User: The target is small ribosomal subunit protein bS20c.

Target sequence: MANNKSAKKRILITKRNNLQNRFYKSSVRTLTKRFLSDLETYKISQSNTDKDKLQNGLSSIYSLIDKGYKKNVYHKNTAARKKSKLAALLKAA

Starting minibinder sequence: QKALAKKILKSLSREDREQMKALGAGDDPEAILELGGAAAAKVLDHFDGEDDSEEALEETVKMMEFMARIYTPVRKELLRQIAADQ

Predicted complex (target, then binder):
């Protein structure tokens, strides 16, 4: 009988999964709020510097959403919808 | 936004600052904010996949708790700045 699922190991796996969920969700939420704040600044300035900042921020958010989907933090449709909404906001600005 | 990063730097211990420098953030406030999201994903990916030993899980949990300590003041200060700007 293999002992791959000791009570201590199961506790550590659960703790890791909980921390992963918190990291992805908290990071996506924080970076999204920064992106939305920067978007309002860009709507006024229309500068290339502000647009580049938004594009860099969007790339970081995409990476976190994609990794969160791979870690089962987000369902596939939720991940796609979050990414599409942010891209549409930038395109319309 | 630079003011946000400077406040976050002041809130970190010397040990935490040194670890952020080792992760490539240095003293650049914008790199610290971007590192908070992207580096957390890279660190999680590095520890997640291949070793389910008790020792590997303990190291992963320890690193994640460190990263959570870094990101808590970043999140709180960003939300405070957004509220103040409205």
């Amino acid at each position: 009988m293999a002992n791959n699922k000791s009570a201590k190991k199961r506790i550590l796996i659960t703790k890791r999964n909980n921390l992963q969920n918190r990291f992805y969700k908290s990071s996506v939420r924080t970076l999204t709020k920064r992106f939305l704040s920067d978007l309002e600044t860009y709507k006024i300035s229309q500068s290339n510097t502000d647009k580049d900042k938004l594009q860099n921020g969007l790339s970081s958010i995409y990476s976190l959403i994609d990794k969160g989907y791979k870690k089962n933090v987000y369902h596939k449709n939720t991940a796609a919808r979050k990414k599409s909404k942010l891209a549409a906001l930038l395109k319309a600005a | 936004q630079k003011a946000l990063a400077k406040k976050i730097l002041k809130s970190l211990s010397r040990e935490d600052r040194e670890q952020m420098k080792a992760l490539g953030a240095g003293d650049d406030p914008e790199a610290i904010l971007e590192l908070g999201g992207a580096a957390a994903a890279k660190v999680l990916d590095h520890f997640d996949g291949e070793d389910d030993s008790e020792e590997a899980l303990e190291e992963t949990v320890k690193m994640m708790e460190f990263m959570a300590r870094i990101y808590t003041p970043v999140r709180k200060e960003l939300l405070r700045q957004i509220a103040a700007d409205q």

Advisor: Every structure and binding outcome here comes from prediction, not measurement.

User: What does the substitution L57P do in the binder's fifth helix?

Advisor: The starting design, our baseline, has no reliable placement on the target, so the partners of L57 are unknown. Proline is predicted to impair binding. The variant cannot be placed reliably either, but proline lacks a backbone NH and may disrupt the helix. L57 stays.

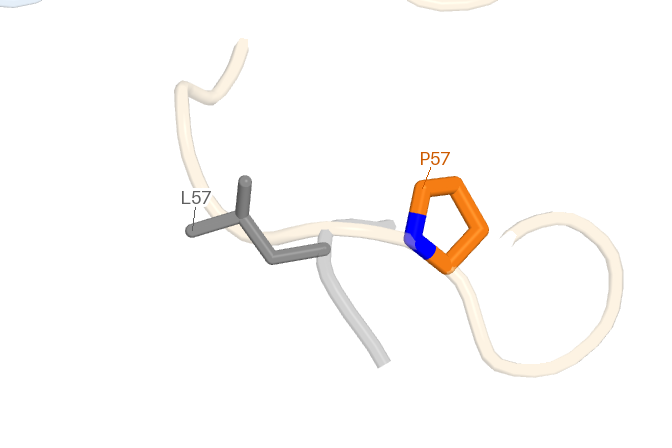
L57P is shown with no target residue close enough to draw; close-ups color the old side chain gray, the new one orange and any target residues blue. Only one of the repeated predictions is pictured each time, with dashes for its possible hydrogen bonds; some don't hold up in repeat predictions, and the text doesn't count them.

User: What about A41L, in the fourth helix?

Advisor: A41 likewise has no assignable partners. Computed binding is essentially unchanged. The leucine rests against target L64, but this nonpolar contact brings no clear benefit, and the baseline keeps alanine.

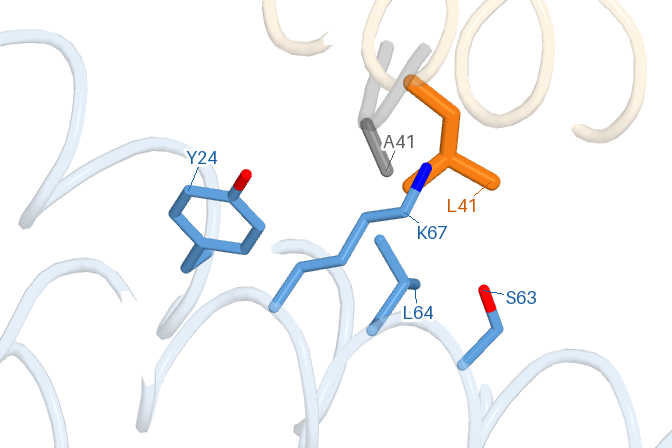
A41L is shown with target Y24, S63, L64 and K67.

User: And V61E, in the fifth helix?

Advisor: What V61 touches in the starting design is uncertain. The substitution is computed to be unfavorable and is dropped. The variant has no dependable pose to explain why, though the position may need a nonpolar side chain.

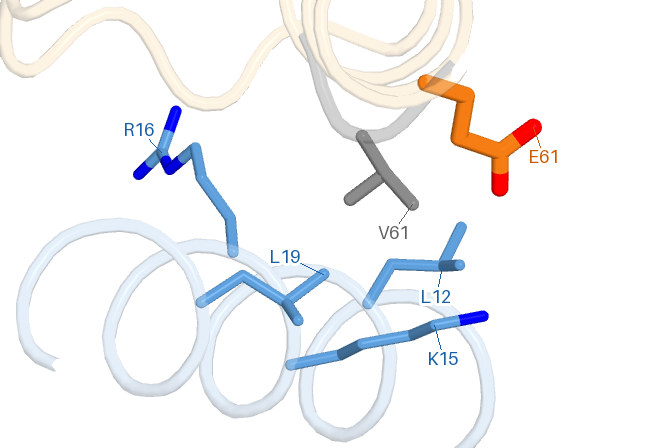
V61E appears beside target L12, K15, R16 and L19.

User: L44E puts a negative charge in the fourth helix. What happens?

Advisor: The contacts of L44 are also unresolved. By the model, the variant is about as likely to bind as the baseline. Its placement remains uncertain, leaving no contacts to interpret, and L44 is retained.

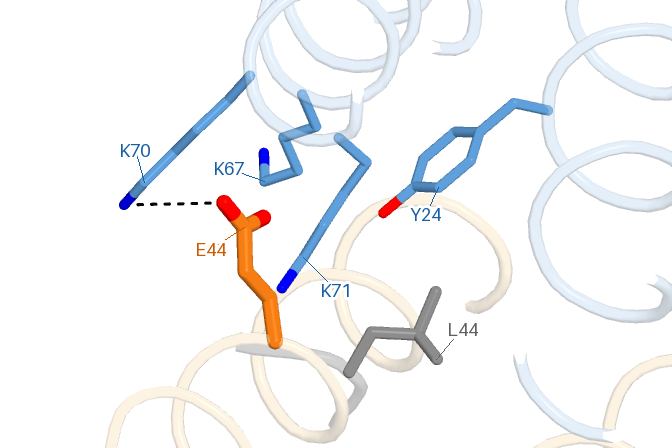
L44E is drawn with target Y24, K67, K70 and K71.

User: How does R69K fare in the fifth helix?

Advisor: R69 has no known partners in the starting design. Computed binding goes up, and this variant becomes the baseline. The binder now has a defined pose, yet K69 makes no consistent contact with the target. Since both residues are positive, the shorter side chain may act indirectly; its contacts do not explain the gain.

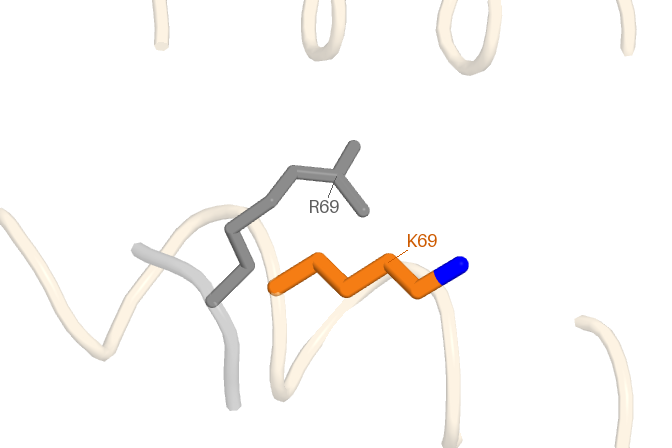
R69K is shown with no target residue near enough to draw.

User: What does Q86L do at the binder's C-terminus?

Advisor: Q86 only grazes target S37. With leucine, the design is less likely to bind, by the model. L86 finds no lasting partner, binder E34 loses its hydrogen bond and packing with target S60, and binder L79 leaves target T30. A polar residue may suit this chain end better, and Q86 stays.

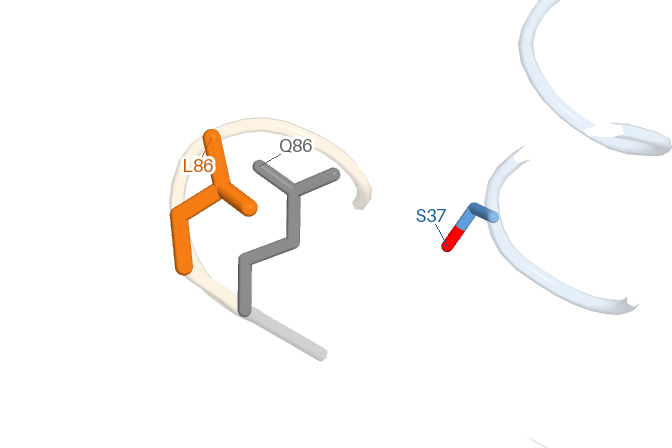
Q86L appears with target S37.

User: E54D shortens an acidic side chain in the fifth helix. Does that matter?

Advisor: E54 lies against target K8. The substitution is predicted to impair binding and is set aside. D54 only brushes target K5 and K9, while binder E34 loses target S60 and binder L44 loses target Q20. The charge is unchanged, so glutamate's extra reach or stronger helix preference probably matters.

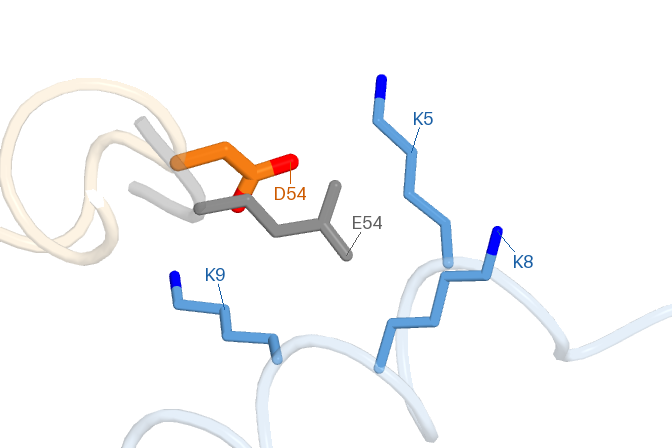
E54D is shown with target K5, K8 and K9.

User: What about G36I, in the loop before the fourth helix?

Advisor: G36 makes glancing contact with target F23. Computed binding goes down sharply, so glycine stays. The variant can no longer be placed with confidence. A bulky, branched residue may not fit the space or backbone shape that glycine allows.

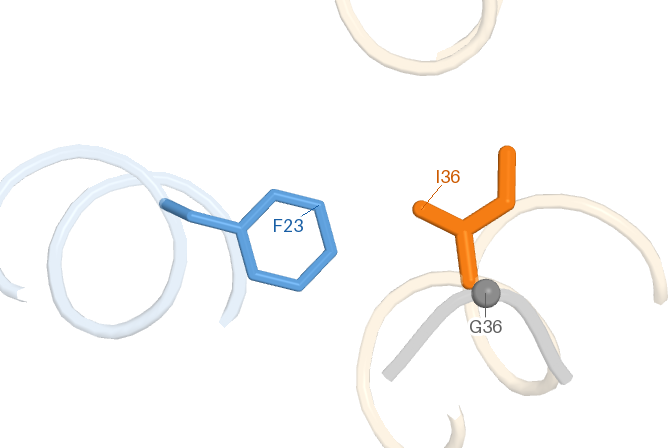
G36I is drawn beside target F23.

User: And L33Q, in the third helix?

Advisor: L33 nestles against target T30 and L31. Glutamine is computed to be strongly unfavorable and is not kept. No reliable pose remains, plausibly because a polar amide is a poor replacement for leucine on this largely nonpolar patch.

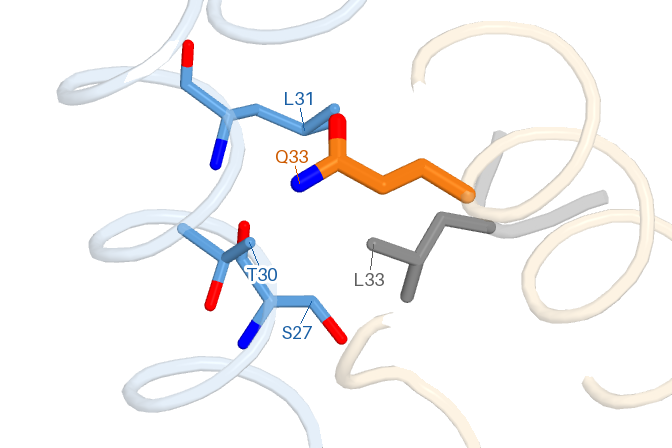
L33Q appears with target S27, T30 and L31.

User: How does L33H compare with the baseline?

Advisor: It replaces the same leucine against target T30 and L31. This variant is far less likely to bind, by the model, and also lacks a settled pose. An amide and a polar ring give the same result, suggesting that this baseline depends on leucine's nonpolar shape. L33 stays.

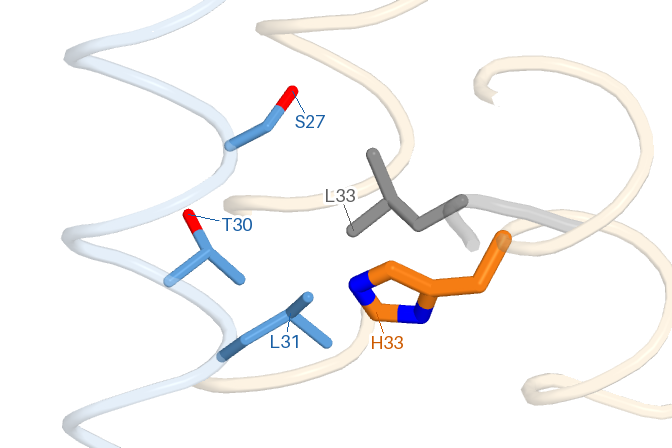
L33H is shown with target S27, T30 and L31.

User: What happens with A68E, in the fifth helix?

Advisor: A68 has no persistent contact with the target. Computed binding goes up greatly, and A68E joins R69K in the baseline. E68 packs against target F23 and hydrogen bonds to its backbone, while binder R75 gains a hydrogen bond to target S27. The longer side chain seems to span a gap that alanine cannot, helping seat the helix.

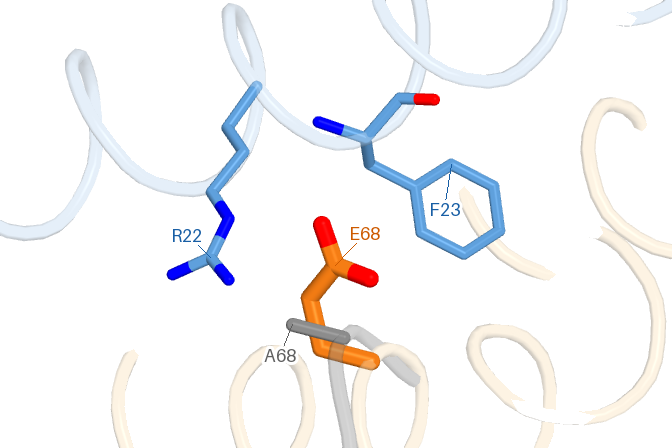
A68E is drawn with target R22 and F23.

User: What does L44Y do in the fourth helix?

Advisor: In this baseline, L44 sits against target Q20 and K71. Tyrosine is computed to be unfavorable. It keeps those partners, reaches target R16 and hydrogen bonds to target N17, but binder M64 comes off target F23. The larger ring may displace packing worth more than it adds, and L44 is retained.

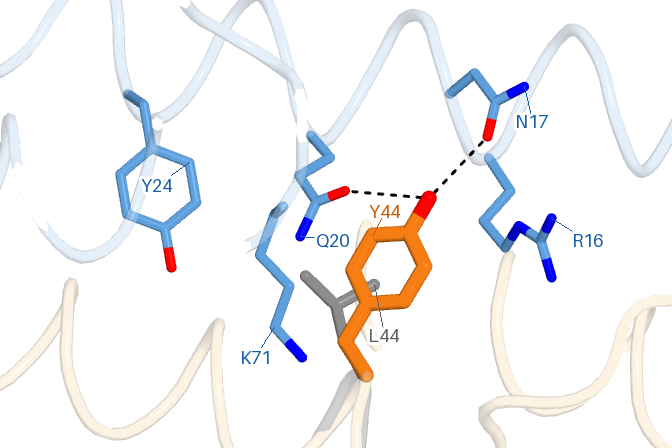
L44Y appears among target R16, N17, Q20, Y24 and K71.

User: And Y71L, in the fifth helix?

Advisor: Y71 leans on target F23. Leucine is predicted to impair binding severely. It only skims F23, and binder M67 loses that residue too, although binder L79 gains target K33. Contact between aromatic rings probably supports this part of the interface in a way the smaller leucine cannot. Y71 stays.

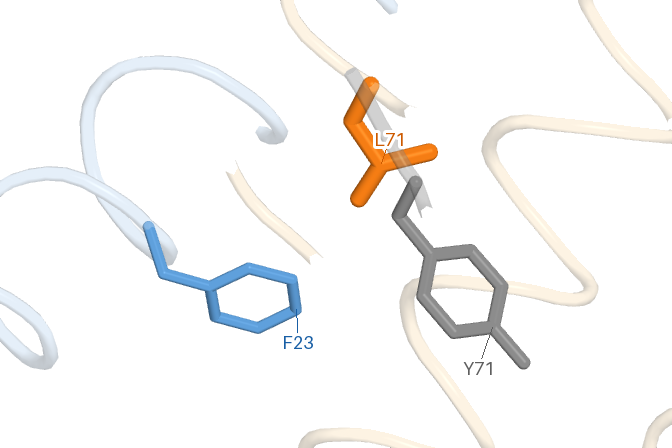
Y71L is shown beside target F23.

User: E68K reverses a charge in the same helix. What follows?

Advisor: E68 touches target F23 and hydrogen bonds to its backbone. Computed binding goes down steeply. K68 lies near the positive target R22, and binder M67 separates from F23. Charge repulsion and the loss of glutamate's hydrogen bond are the likely causes, and the baseline keeps E68.

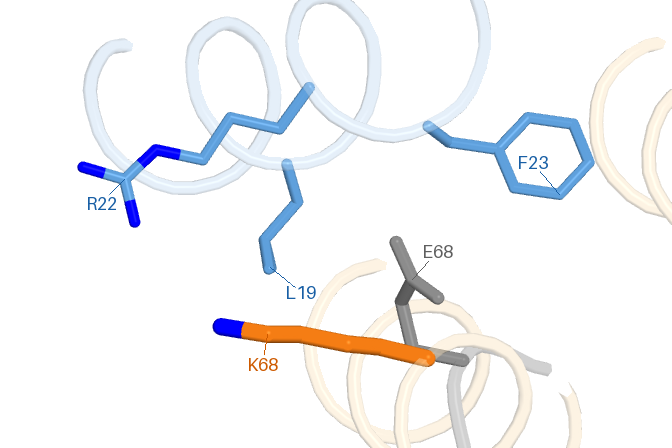
E68K is drawn with target L19, R22 and F23.

User: How about V61K, earlier in that helix?

Advisor: V61 now tucks against target K15, R16 and L19. Lysine is computed to be highly unfavorable and is discarded. The variant has no trustworthy pose. Repulsion from K15 and R16 could contribute, but V61E is also unfavorable in the starting design, so the broader need seems to be a compact nonpolar side chain.

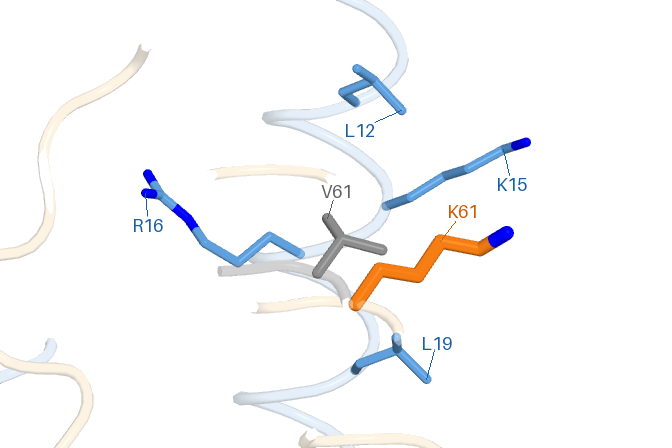
V61K appears with target L12, K15, R16 and L19.

User: What does I82M do near the end of the fifth helix?

Advisor: I82 rests on target K33 and R34. By the model, methionine makes the design much less likely to bind. M82 keeps only K33, binder L78 and L79 both lose target T30, and binder M64 trades target F23 for R16. Isoleucine's branched shape may hold the helix in position better than flexible methionine. I82 stays.

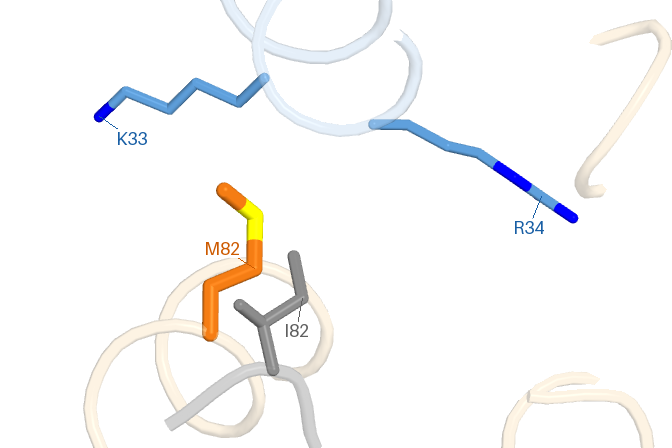
I82M is shown with target K33 and R34.

User: And D51Q, in the loop before the fifth helix?

Advisor: D51 lightly touches target K9. The substitution is predicted to improve binding and enters the baseline. Q51 has no stable target partner, but elsewhere binder L35 gains packing with target T30, the backbone of binder G36 hydrogen bonds to target S60, and binder R75 settles against target S27. The benefit appears indirect, perhaps through a loop adjustment that reseats the binder.

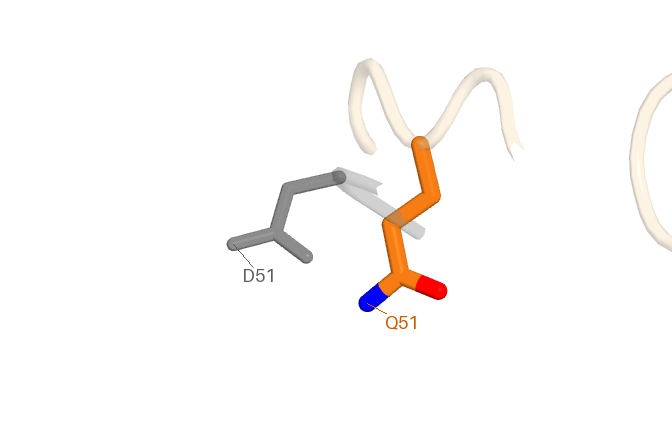
D51Q is shown with no target residue within drawing distance.

User: What happens with G36P, in the loop before the fourth helix?

Advisor: G36 now has that backbone hydrogen bond to target S60. Computed binding goes down by a wide margin. P36 touches target L31 instead, and binder L35 loses target S27, T30 and L31. Binder A40 and L79 gain packing with target F23 and K33, respectively, and binder Q51 hydrogen bonds to target R16, without making up the loss. Together with G36I, this suggests that the loop needs glycine's small size or flexibility. G36 stays.

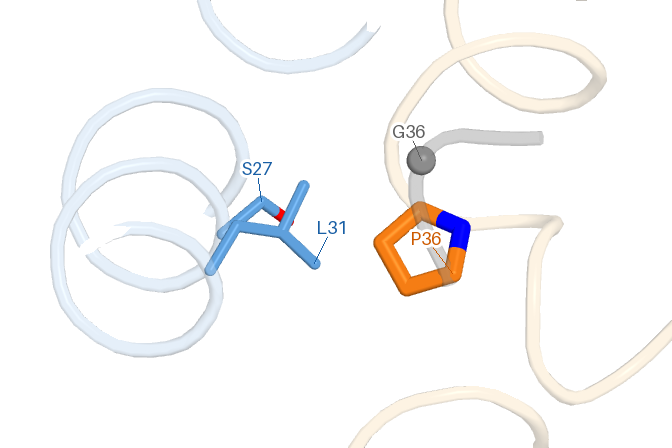
G36P appears beside target S27 and L31.

User: How does A41Q fare in the fourth helix?

Advisor: A41 just brushes target S63 and K67. Glutamine is computed to be unfavorable and is not adopted. It hydrogen bonds to S63 and lies along K67, and binder L79 gains target K33. However, binder V61 loses target L19, and binder E68 exchanges its hold on target F23 for a salt bridge with target R22. The new contacts may draw the binder away from more useful ones.

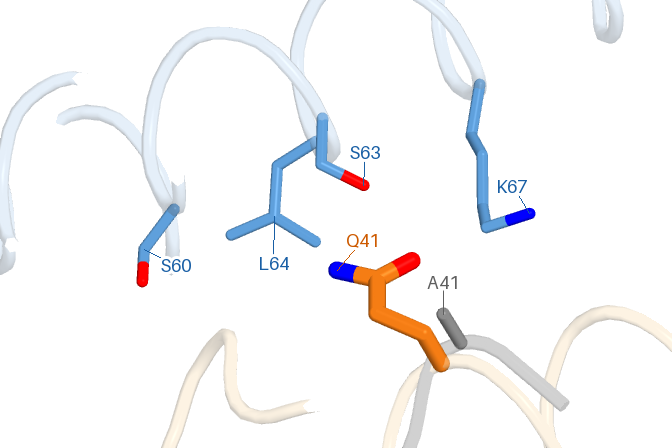
A41Q is drawn with target S60, S63, L64 and K67.

User: Which design is best overall?

Advisor: The baseline carrying R69K, A68E and D51Q. It is far more likely to bind than the starting design, by the model, and its interface is predicted with confidence.

Final sequence: QKALAKKILKSLSREDREQMKALGAGDDPEAILELGGAAAAKVLDHFDGEQDSEEALEETVKMMEFMEKIYTPVRKELLRQIAADQ

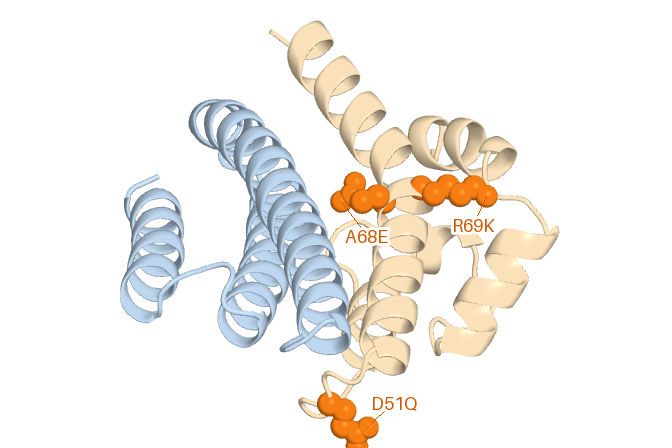
The whole final complex is shown with the target pale blue, the binder pale orange and the side chains that differ from the start as orange spheres.

User: What does this target want from a binder?

Advisor: The predictions favor a long helix laid against the target's helical surface, centered on target F23. Binder L44, M64, M67, E68 and Y71 gather around that residue, with an aromatic ring preferred at 71 and a glutamate at 68 that reaches the target backbone.

On one side, the model favors nonpolar packing bordered by acidic residues. Binder L57 meets target K9, L12, I13 and R16, and the compact binder V61 meets target K15, R16 and L19. Binder D52 and E65 form salt bridges with target R16 and K15, respectively, as binder D45 does with target K67, though no variant tests these pairs.

On the other side, binder R75 hydrogen bonds to target S27, binder L78 and L79 cover target T30, and the branched binder I82 fits against target K33 and R34. The binder loop places L35 on target S27, T30 and L31, with G36 bonding to target S60. Leucine is also favored at binder 33, although its direct contacts belong to an earlier baseline.

The predictions argue against proline at binder 57, isoleucine or proline at 36, polar residues at 33, either charge at 61 and a positive charge at 68. Even conservative substitutions such as E54D and I82M can lower computed binding. Extra hydrogen bonds from binder 41 or 44 are not favored when they come with lost packing around target F23.